# Redesigning a nanobody against a ribonuclease P protein

Our target was the ribonuclease P protein component from Thermodesulfobium.

Target sequence: MIHKSALISNSKEILRVFNSKKREGHYVNIFYRPSLYSRVCVIVSKKVSKSSVKRNYMKRFIKSFFIMDFLYNTDRRNFFDIIILVKKPFCKTNKGEVYQELKRLCKDL

Starting nanobody, numbered sequentially rather than by an antibody scheme: DVQLQESGGGLVQAGGSLRLSCAASGSFLDMFNVGWWRQAPGKEREFVARIITPDLIILADSVKGRFTISIDSAENTLALQMNRLKPEDTAVYYCFAFDDRLYWGQGTQVTVSS

Predicted structure:
Amino acid sequence: MIHKSALISNSKEILRVFNSKKREGHYVNIFYRPSLYSRVCVIVSKKVSKSSVKRNYMKRFIKSFFIMDFLYNTDRRNFFDIIILVKKPFCKTNKGEVYQELKRLCKDL
Amino acid sequence: DVQLQESGGGLVQAGGSLRLSCAASGSFLDMFNVGWWRQAPGKEREFVARIITPDLIILADSVKGRFTISIDSAENTLALQMNRLKPEDTAVYYCFAFDDRLYWGQGTQVTVSS
Repeated sequence: MIHKSALISNSKEILRVFNSKKREGHYVNIFYRPSLYSRVCVIVSKKVSKSSVKRNYMKRFIKSFFIMDFLYNTDRRNFFDIIILVKKPFCKTNKGEVYQELKRLCKDL
Repeated sequence: DVQLQESGGGLVQAGGSLRLSCAASGSFLDMFNVGWWRQAPGKEREFVARIITPDLIILADSVKGRFTISIDSAENTLALQMNRLKPEDTAVYYCFAFDDRLYWGQGTQVTVSS
């Protein structure tokens, strides 16, 4: 589980990130705002999938991206509060496309 | 909690090969972002190789063309085949895997002599 200090848990902070910079993909949108250390909020609504098991799978996969490519990326010098909003469902067969999309959306951050 | 145990480290001459293995208490196929980090004396840990999906593997630039990472699903082991080893590959190598959080093992020493 991601450490609580790496999670955006306050609704006012989440709103500030939503009103900041945005990049759009096919499966996900990202919203990001400069910060002292990187934090994440992963959103998968019931409109994307009614199955809580499937929503949790998608959240866990995206959190693994955040952990490896933001928190443990030793080359990173810029930090962000980031929202990763899932727009279309994905599963084990196409999650690789989602990972590549996330890397593309986060390029040069 | 996932438990990870590395094996296969040792001393090898430059140009040689080693194969590292990692056993896990849970299935690697049910985990995300499984792979290997390494840490040389006095340096930060650095990524070596990661499997995102069977068809999406990420390698550090310094090991591309020399190292290969794979999962043996029948034995539930994660392997790192290291070829054309260089003295700068000398480090402790750690297996890692993400399930509900990031786990890693105790490490195995690889020493490459010139």

Every structure and binding effect described here was predicted by a model, and none should be taken as an experimental result.

## Step 1: L102Q

We began in the binder's CDR3 loop with L102Q, replacing a leucine that rested against the target's M68 and Y72. This was predicted to be harmful, so the starting sequence remained our working design. Glutamine stayed against Y72 and hydrogen-bonded to it, but let go of M68. A polar amide was probably a poor substitute for leucine beside that greasy methionine.

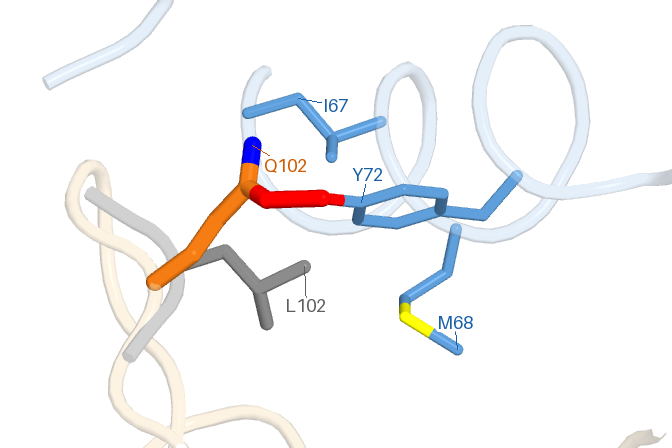
L102Q is shown with the old side chain in gray, the new one in orange, and target residues I67, M68 and Y72 in blue. Each close-up shows one of several predicted models, with close polar atoms joined by dashes; the text goes by what most predictions agree on, which may be fewer bonds.

## Step 2: N33G

Over in CDR1, N33G removed a side chain that leaned on target M68 and hydrogen-bonded to target Y99. The replacement was predicted to be harmful, and we kept asparagine. Glycine lost the hydrogen bond and only grazed M68, presumably leaving a gap in the interface.

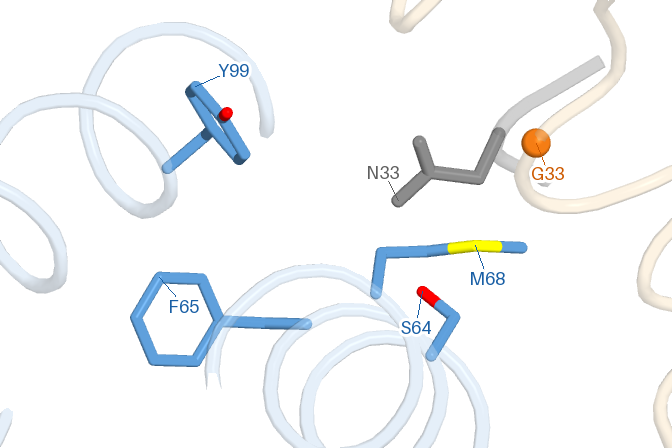
N33G appears beside target S64, F65, M68 and Y99.

## Step 3: L56K

L56K put a positive charge in CDR2, where leucine had lain against the target's Y99 and Q100. It was predicted to be very harmful and was dropped. The binder could no longer be placed reliably, so we had no new contacts to inspect. Perhaps partly burying a charge cost too much.

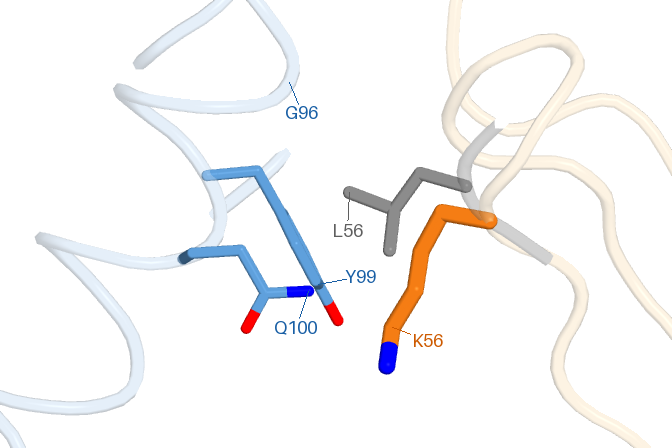
Target G96, Y99 and Q100 accompany L56K.

## Step 4: D100L

Back in CDR3, D100L replaced an aspartate whose backbone hydrogen-bonded to the backbone of target M1. The predicted effect was harmful, and aspartate stayed. Leucine lost that bond and merely brushed target R60. A hydrophobic side chain may have been ill suited to these polar surroundings.

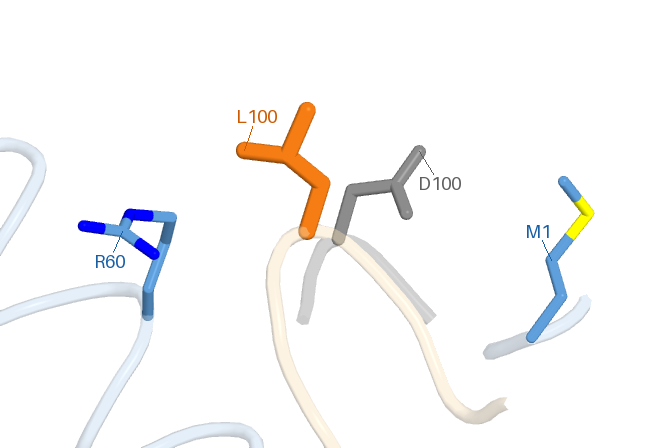
D100L is drawn with target M1 and R60.

## Step 5: R50D

R50D reversed a charge in CDR2. On the target, this arginine touched M68, formed a salt bridge with D69 and hydrogen-bonded to Y99, although it also sat near the positive K103. The reversal was predicted to be severely harmful, and we discarded it. No dependable bound arrangement emerged. Aspartate probably fell short of arginine's partners while bringing a repulsive charge toward D69.

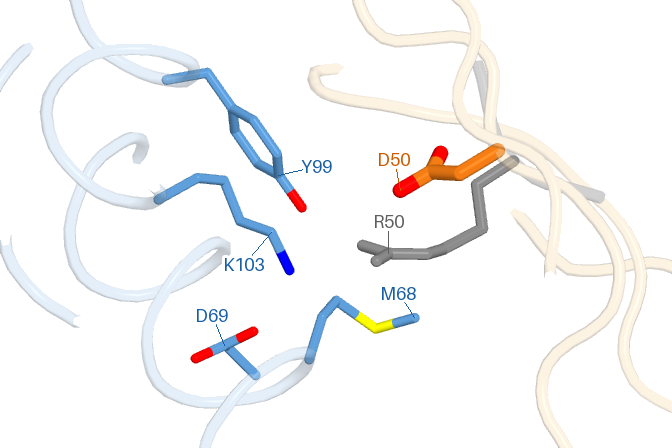
R50D is seen among target M68, D69, Y99 and K103.

## Step 6: R50L

What about an uncharged residue there? R50L replaced the same arginine, with its links to target M68, D69 and Y99 and its uneasy proximity to K103. This too was predicted to be very harmful, so arginine remained. Again the binder's placement was uncertain. Any relief from repulsion was apparently outweighed by losing arginine's reach and polar bonds.

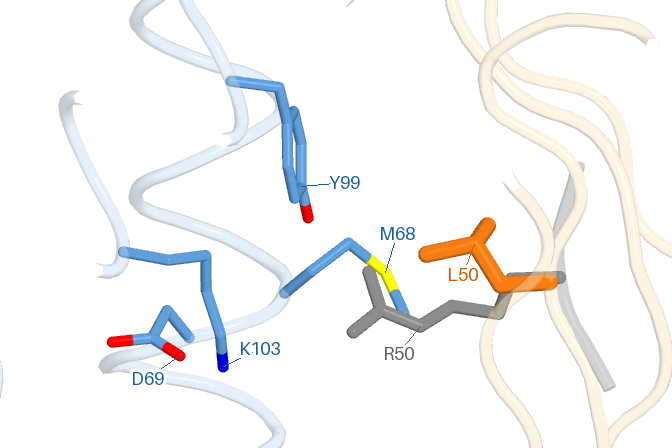
R50L is shown with target M68, D69, Y99 and K103.

## Step 7: L29D

L29D changed a CDR1 leucine that had no consistent contact with the target. It was predicted to be helpful and entered the working design. Aspartate found no lasting partner either, although binder N33 gained a hydrogen bond to the backbone of target S64. Direct contacts did not explain the gain; removing leucine may have let the loop settle differently.

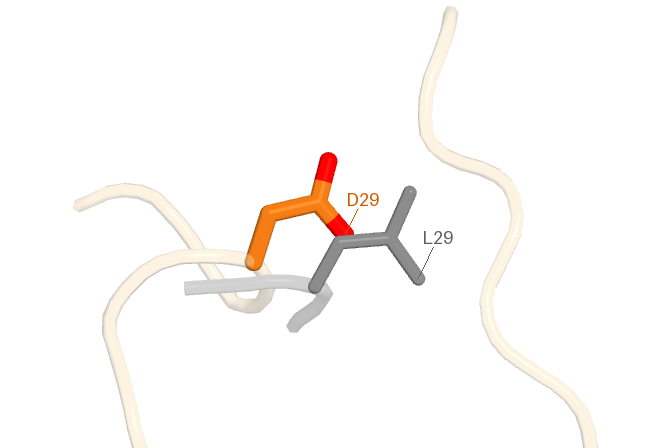
L29D appears with no target residue near enough to draw.

## Step 8: F32Y

F32Y added a hydroxyl to a CDR1 ring nestled against the target's Y57, R60 and F61. That small addition was predicted to be highly harmful, and we retained phenylalanine. The model gave no trustworthy picture of the complex. One possibility is that the site fitted phenylalanine closely and could not accommodate a polar tip.

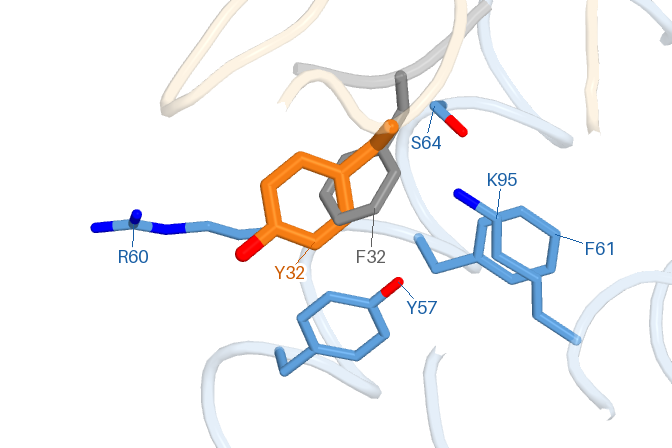
F32Y is pictured with target Y57, R60, F61, S64 and K95.

## Step 9: N33Q

Next door, N33Q lengthened the asparagine that now touched target M68 and bonded to the backbone of target S64. The longer amide was predicted to be helpful, so we carried it forward with L29D. Glutamine preserved those contacts, added hydrogen bonds to the target's S64 and Y99 side chains, and lay against Y99. Its reach probably filled the space better, outweighing losses elsewhere, including binder R50's bond to Y99.

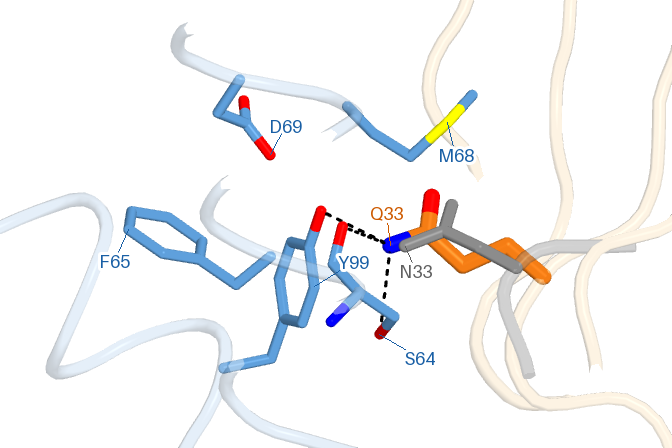
Target S64, F65, M68, D69 and Y99 are drawn around N33Q.

## Step 10: T53P

In CDR2, T53P replaced a threonine resting on target K95. Proline was predicted to be helpful and joined the working design. The backbone here now hydrogen-bonded to K95, and binder I52 settled against that lysine too. Binder R50 recovered its bond to target Y99, while framework W37 reached target M68. Proline restricts backbone motion, so it may have held the loop in a suitable shape.

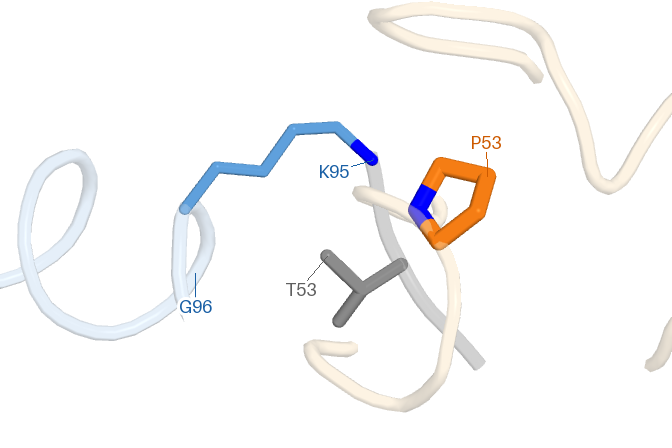
T53P appears next to target K95 and G96.

## Step 11: P54W

P54W exchanged the neighboring CDR2 proline, which touched target T93, for tryptophan. Predicted to be very harmful, it was left behind. Tryptophan kept T93 and also reached target K92, so the contacts alone did not explain the result. The loop may have needed proline's compactness or rigidity.

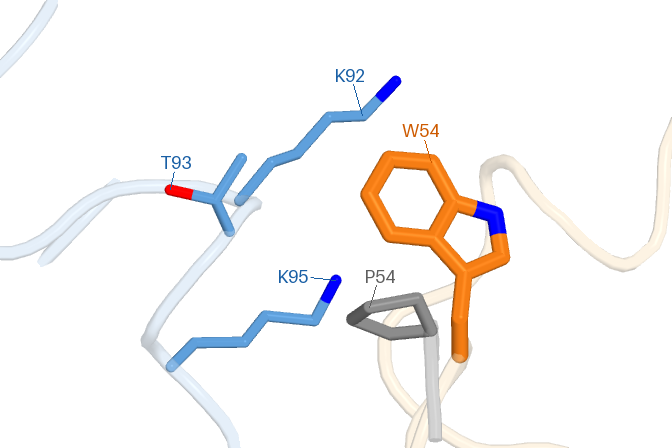
P54W is shown alongside target K92, T93 and K95.

## Step 12: P53E

P53E replaced the recently installed proline, whose backbone bonded to target K95. The change was predicted to be strongly harmful, and proline stayed. Glutamate lay against the target's K95 and G96 and bonded to the G96 backbone. However, binder D30 lost its salt bridge to target K92, and binder I52 and P54 parted from target K95 and T93, respectively. This again suggested that loop shape mattered.

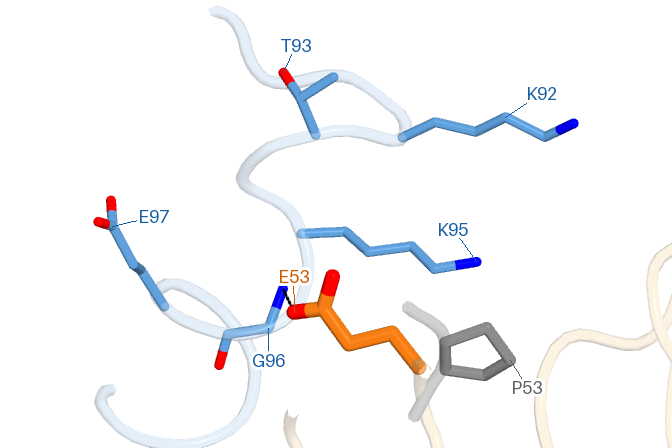
P53E is drawn with target K92, T93, K95, G96 and E97.

## Step 13: F96I

At the base of CDR3, F96I trimmed a phenylalanine that pressed on target M68. This was predicted to be harmless, but without a clear gain the working design stayed unchanged. Isoleucine scarcely reached M68. That contact was perhaps dispensable because other binder residues also covered the methionine.

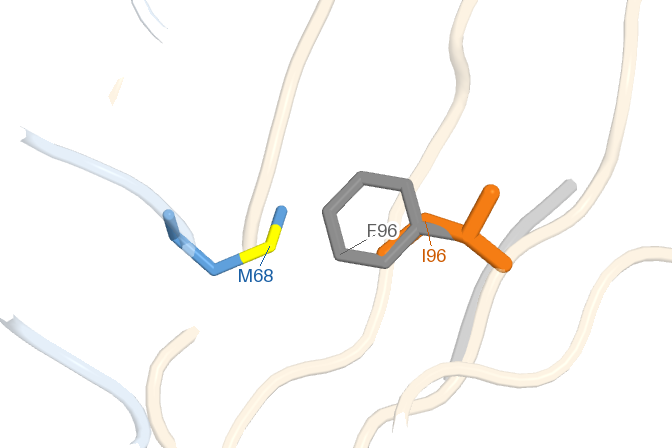
F96I is pictured beside target M68.

## Step 14: F32I

We returned to CDR1 with F32I, where the ring now contacted target Y57, R60, F61 and S64. Isoleucine was predicted to be very harmful and was rejected. It kept all those partners except S64, while neighboring binder Q33 lost its hold on target Y99. Hydrophobicity alone seemed insufficient without the broad, flat ring.

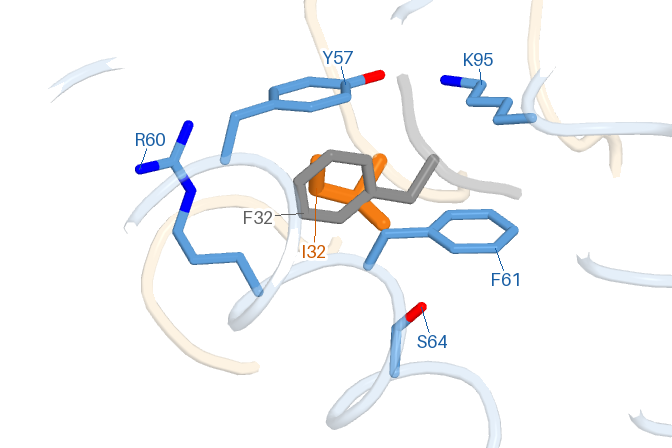
F32I appears among target Y57, R60, F61, S64 and K95.

## Step 15: F32P

F32P put proline in place of that same ring against target Y57, R60, F61 and S64. The prediction was again strongly harmful, leaving phenylalanine in place. Proline retained only R60 and F61, and binder Q33 again separated from target Y99. It was probably too small to span the patch, and may also have bent the loop.

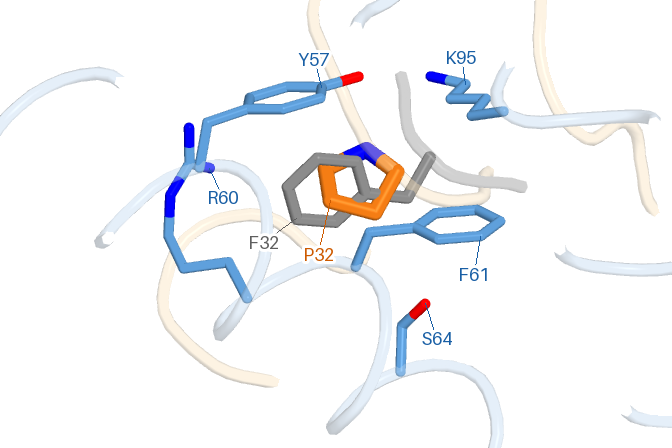
Target Y57, R60, F61, S64 and K95 frame F32P.

## Step 16: F32V

With F32V, a small branched residue took over phenylalanine's place against target Y57, R60, F61 and S64. Valine was predicted to be highly harmful, so we set it aside. It gained a backbone hydrogen bond to target K95 but lost Y57 and S64, and binder Q33 lost its bonds to target Y99 and the S64 backbone. Together, the replacements here suggested a site closely matched to phenylalanine.

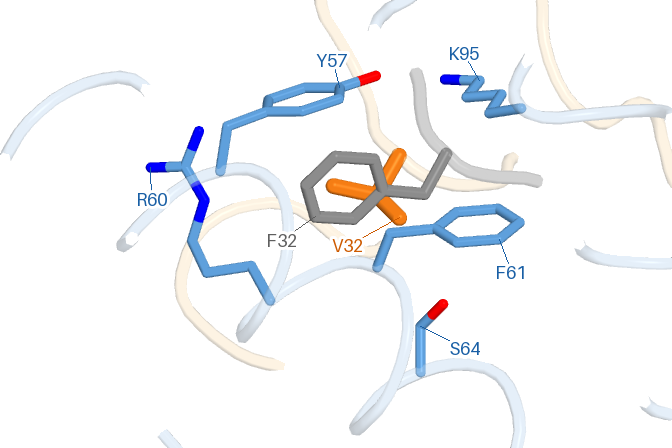
F32V is seen with target Y57, R60, F61, S64 and K95.

## Step 17: F96Y

F96Y added a hydroxyl to the CDR3 ring lying on target M68. It was predicted to be neutral, and we kept phenylalanine. Tyrosine maintained the contact, and binder W104 also reached M68, consistent with a forgiving position. Notably, binder Q33 lost target Y99 here too, so that loss alone was unlikely to explain the results at binder position 32.

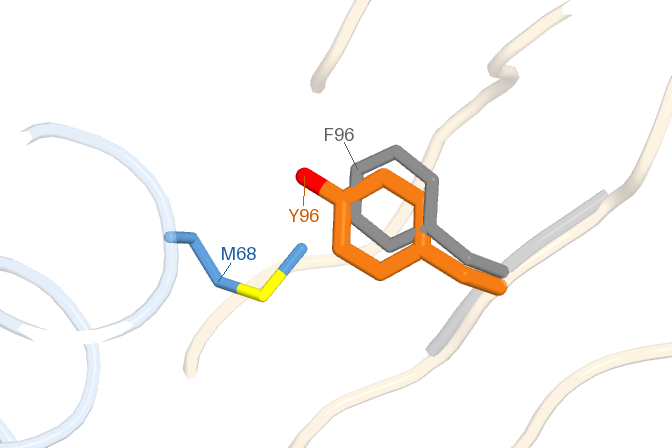
F96Y is shown next to target M68.

## Step 18: D29S

D29S removed the charge from the CDR1 aspartate, which by now just skimmed target K92. The replacement was predicted to be harmless, with no clear advantage, so aspartate remained. Serine made similarly faint contact with K92. The earlier gain here therefore probably owed more to losing leucine than to adding a negative charge.

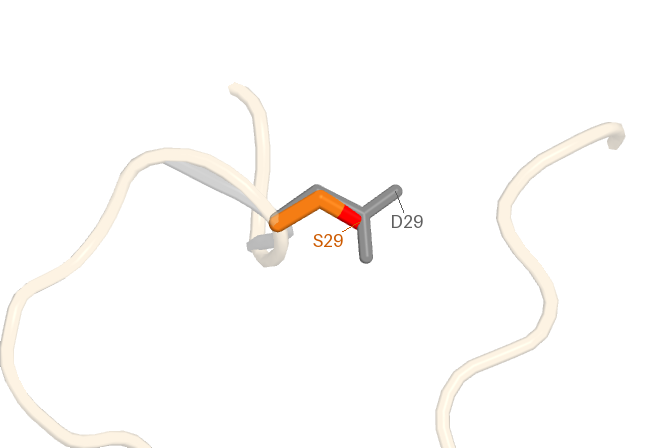
D29S is pictured without target residues, none being close enough.

## Step 19: D100T

D100T replaced the CDR3 aspartate that now had a salt bridge to target R60 as well as its backbone bond to target M1. The predicted effect was neutral, and the working design stood. Threonine gave up both interactions and hardly touched M1, so the contacts did not explain this tolerance. A small polar residue may have sufficed where leucine did not, although leucine was tried in an earlier design.

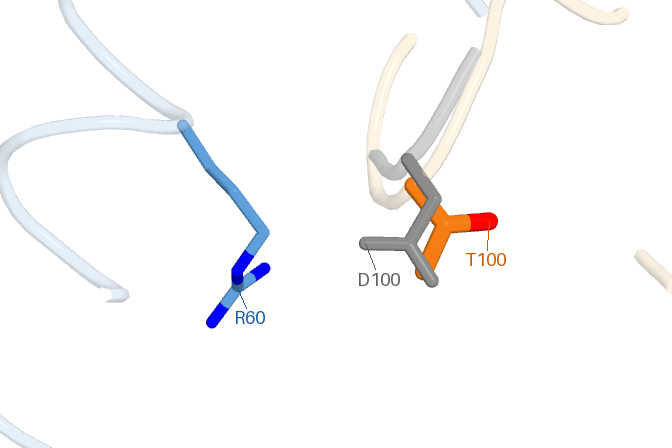
D100T appears beside target R60.

## What the predictions favored

The best design was L29D+N33Q+T53P. It had a confidently modeled interface and was predicted to be a large improvement on the start.

Final sequence: DVQLQESGGGLVQAGGSLRLSCAASGSFDDMFQVGWWRQAPGKEREFVARIIPPDLIILADSVKGRFTISIDSAENTLALQMNRLKPEDTAVYYCFAFDDRLYWGQGTQVTVSS

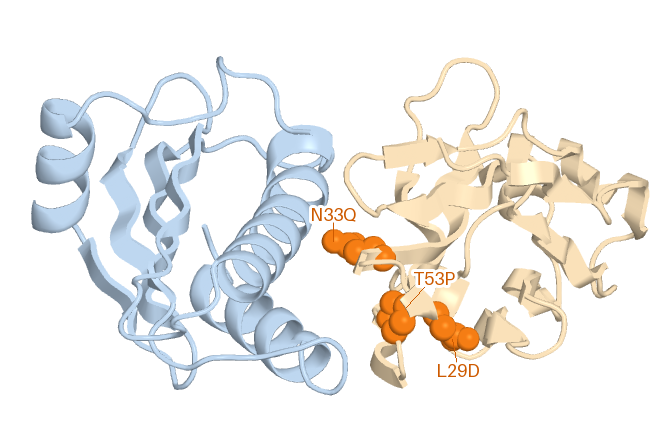
The whole final complex shows the target in pale blue, the binder in pale orange and the side chains of L29D+N33Q+T53P as orange spheres.

So what did this target want? In CDR1, the predictions favored phenylalanine at 32 against target Y57, R60, F61 and S64, and glutamine at 33 reaching target S64, M68 and Y99. In CDR2, they favored arginine at 50 opposite target D69, prolines at 53 and 54 beside target K95 and T93, and leucine at 56 on target Y99 and Q100. In CDR3, they preferred leucine at 102, sharing target M68 and Y72 with framework W37.

There was more freedom at binder positions 29 and 100, where small polar residues served, and at 96, which accepted isoleucine or tyrosine. The predictions argued against leucine at 29 or 100, lysine at 56, glutamine at 102 and glycine at 33. They also strongly disfavored every tested replacement of the binder's F32, R50 or paired prolines, even when the newcomer made fresh contacts.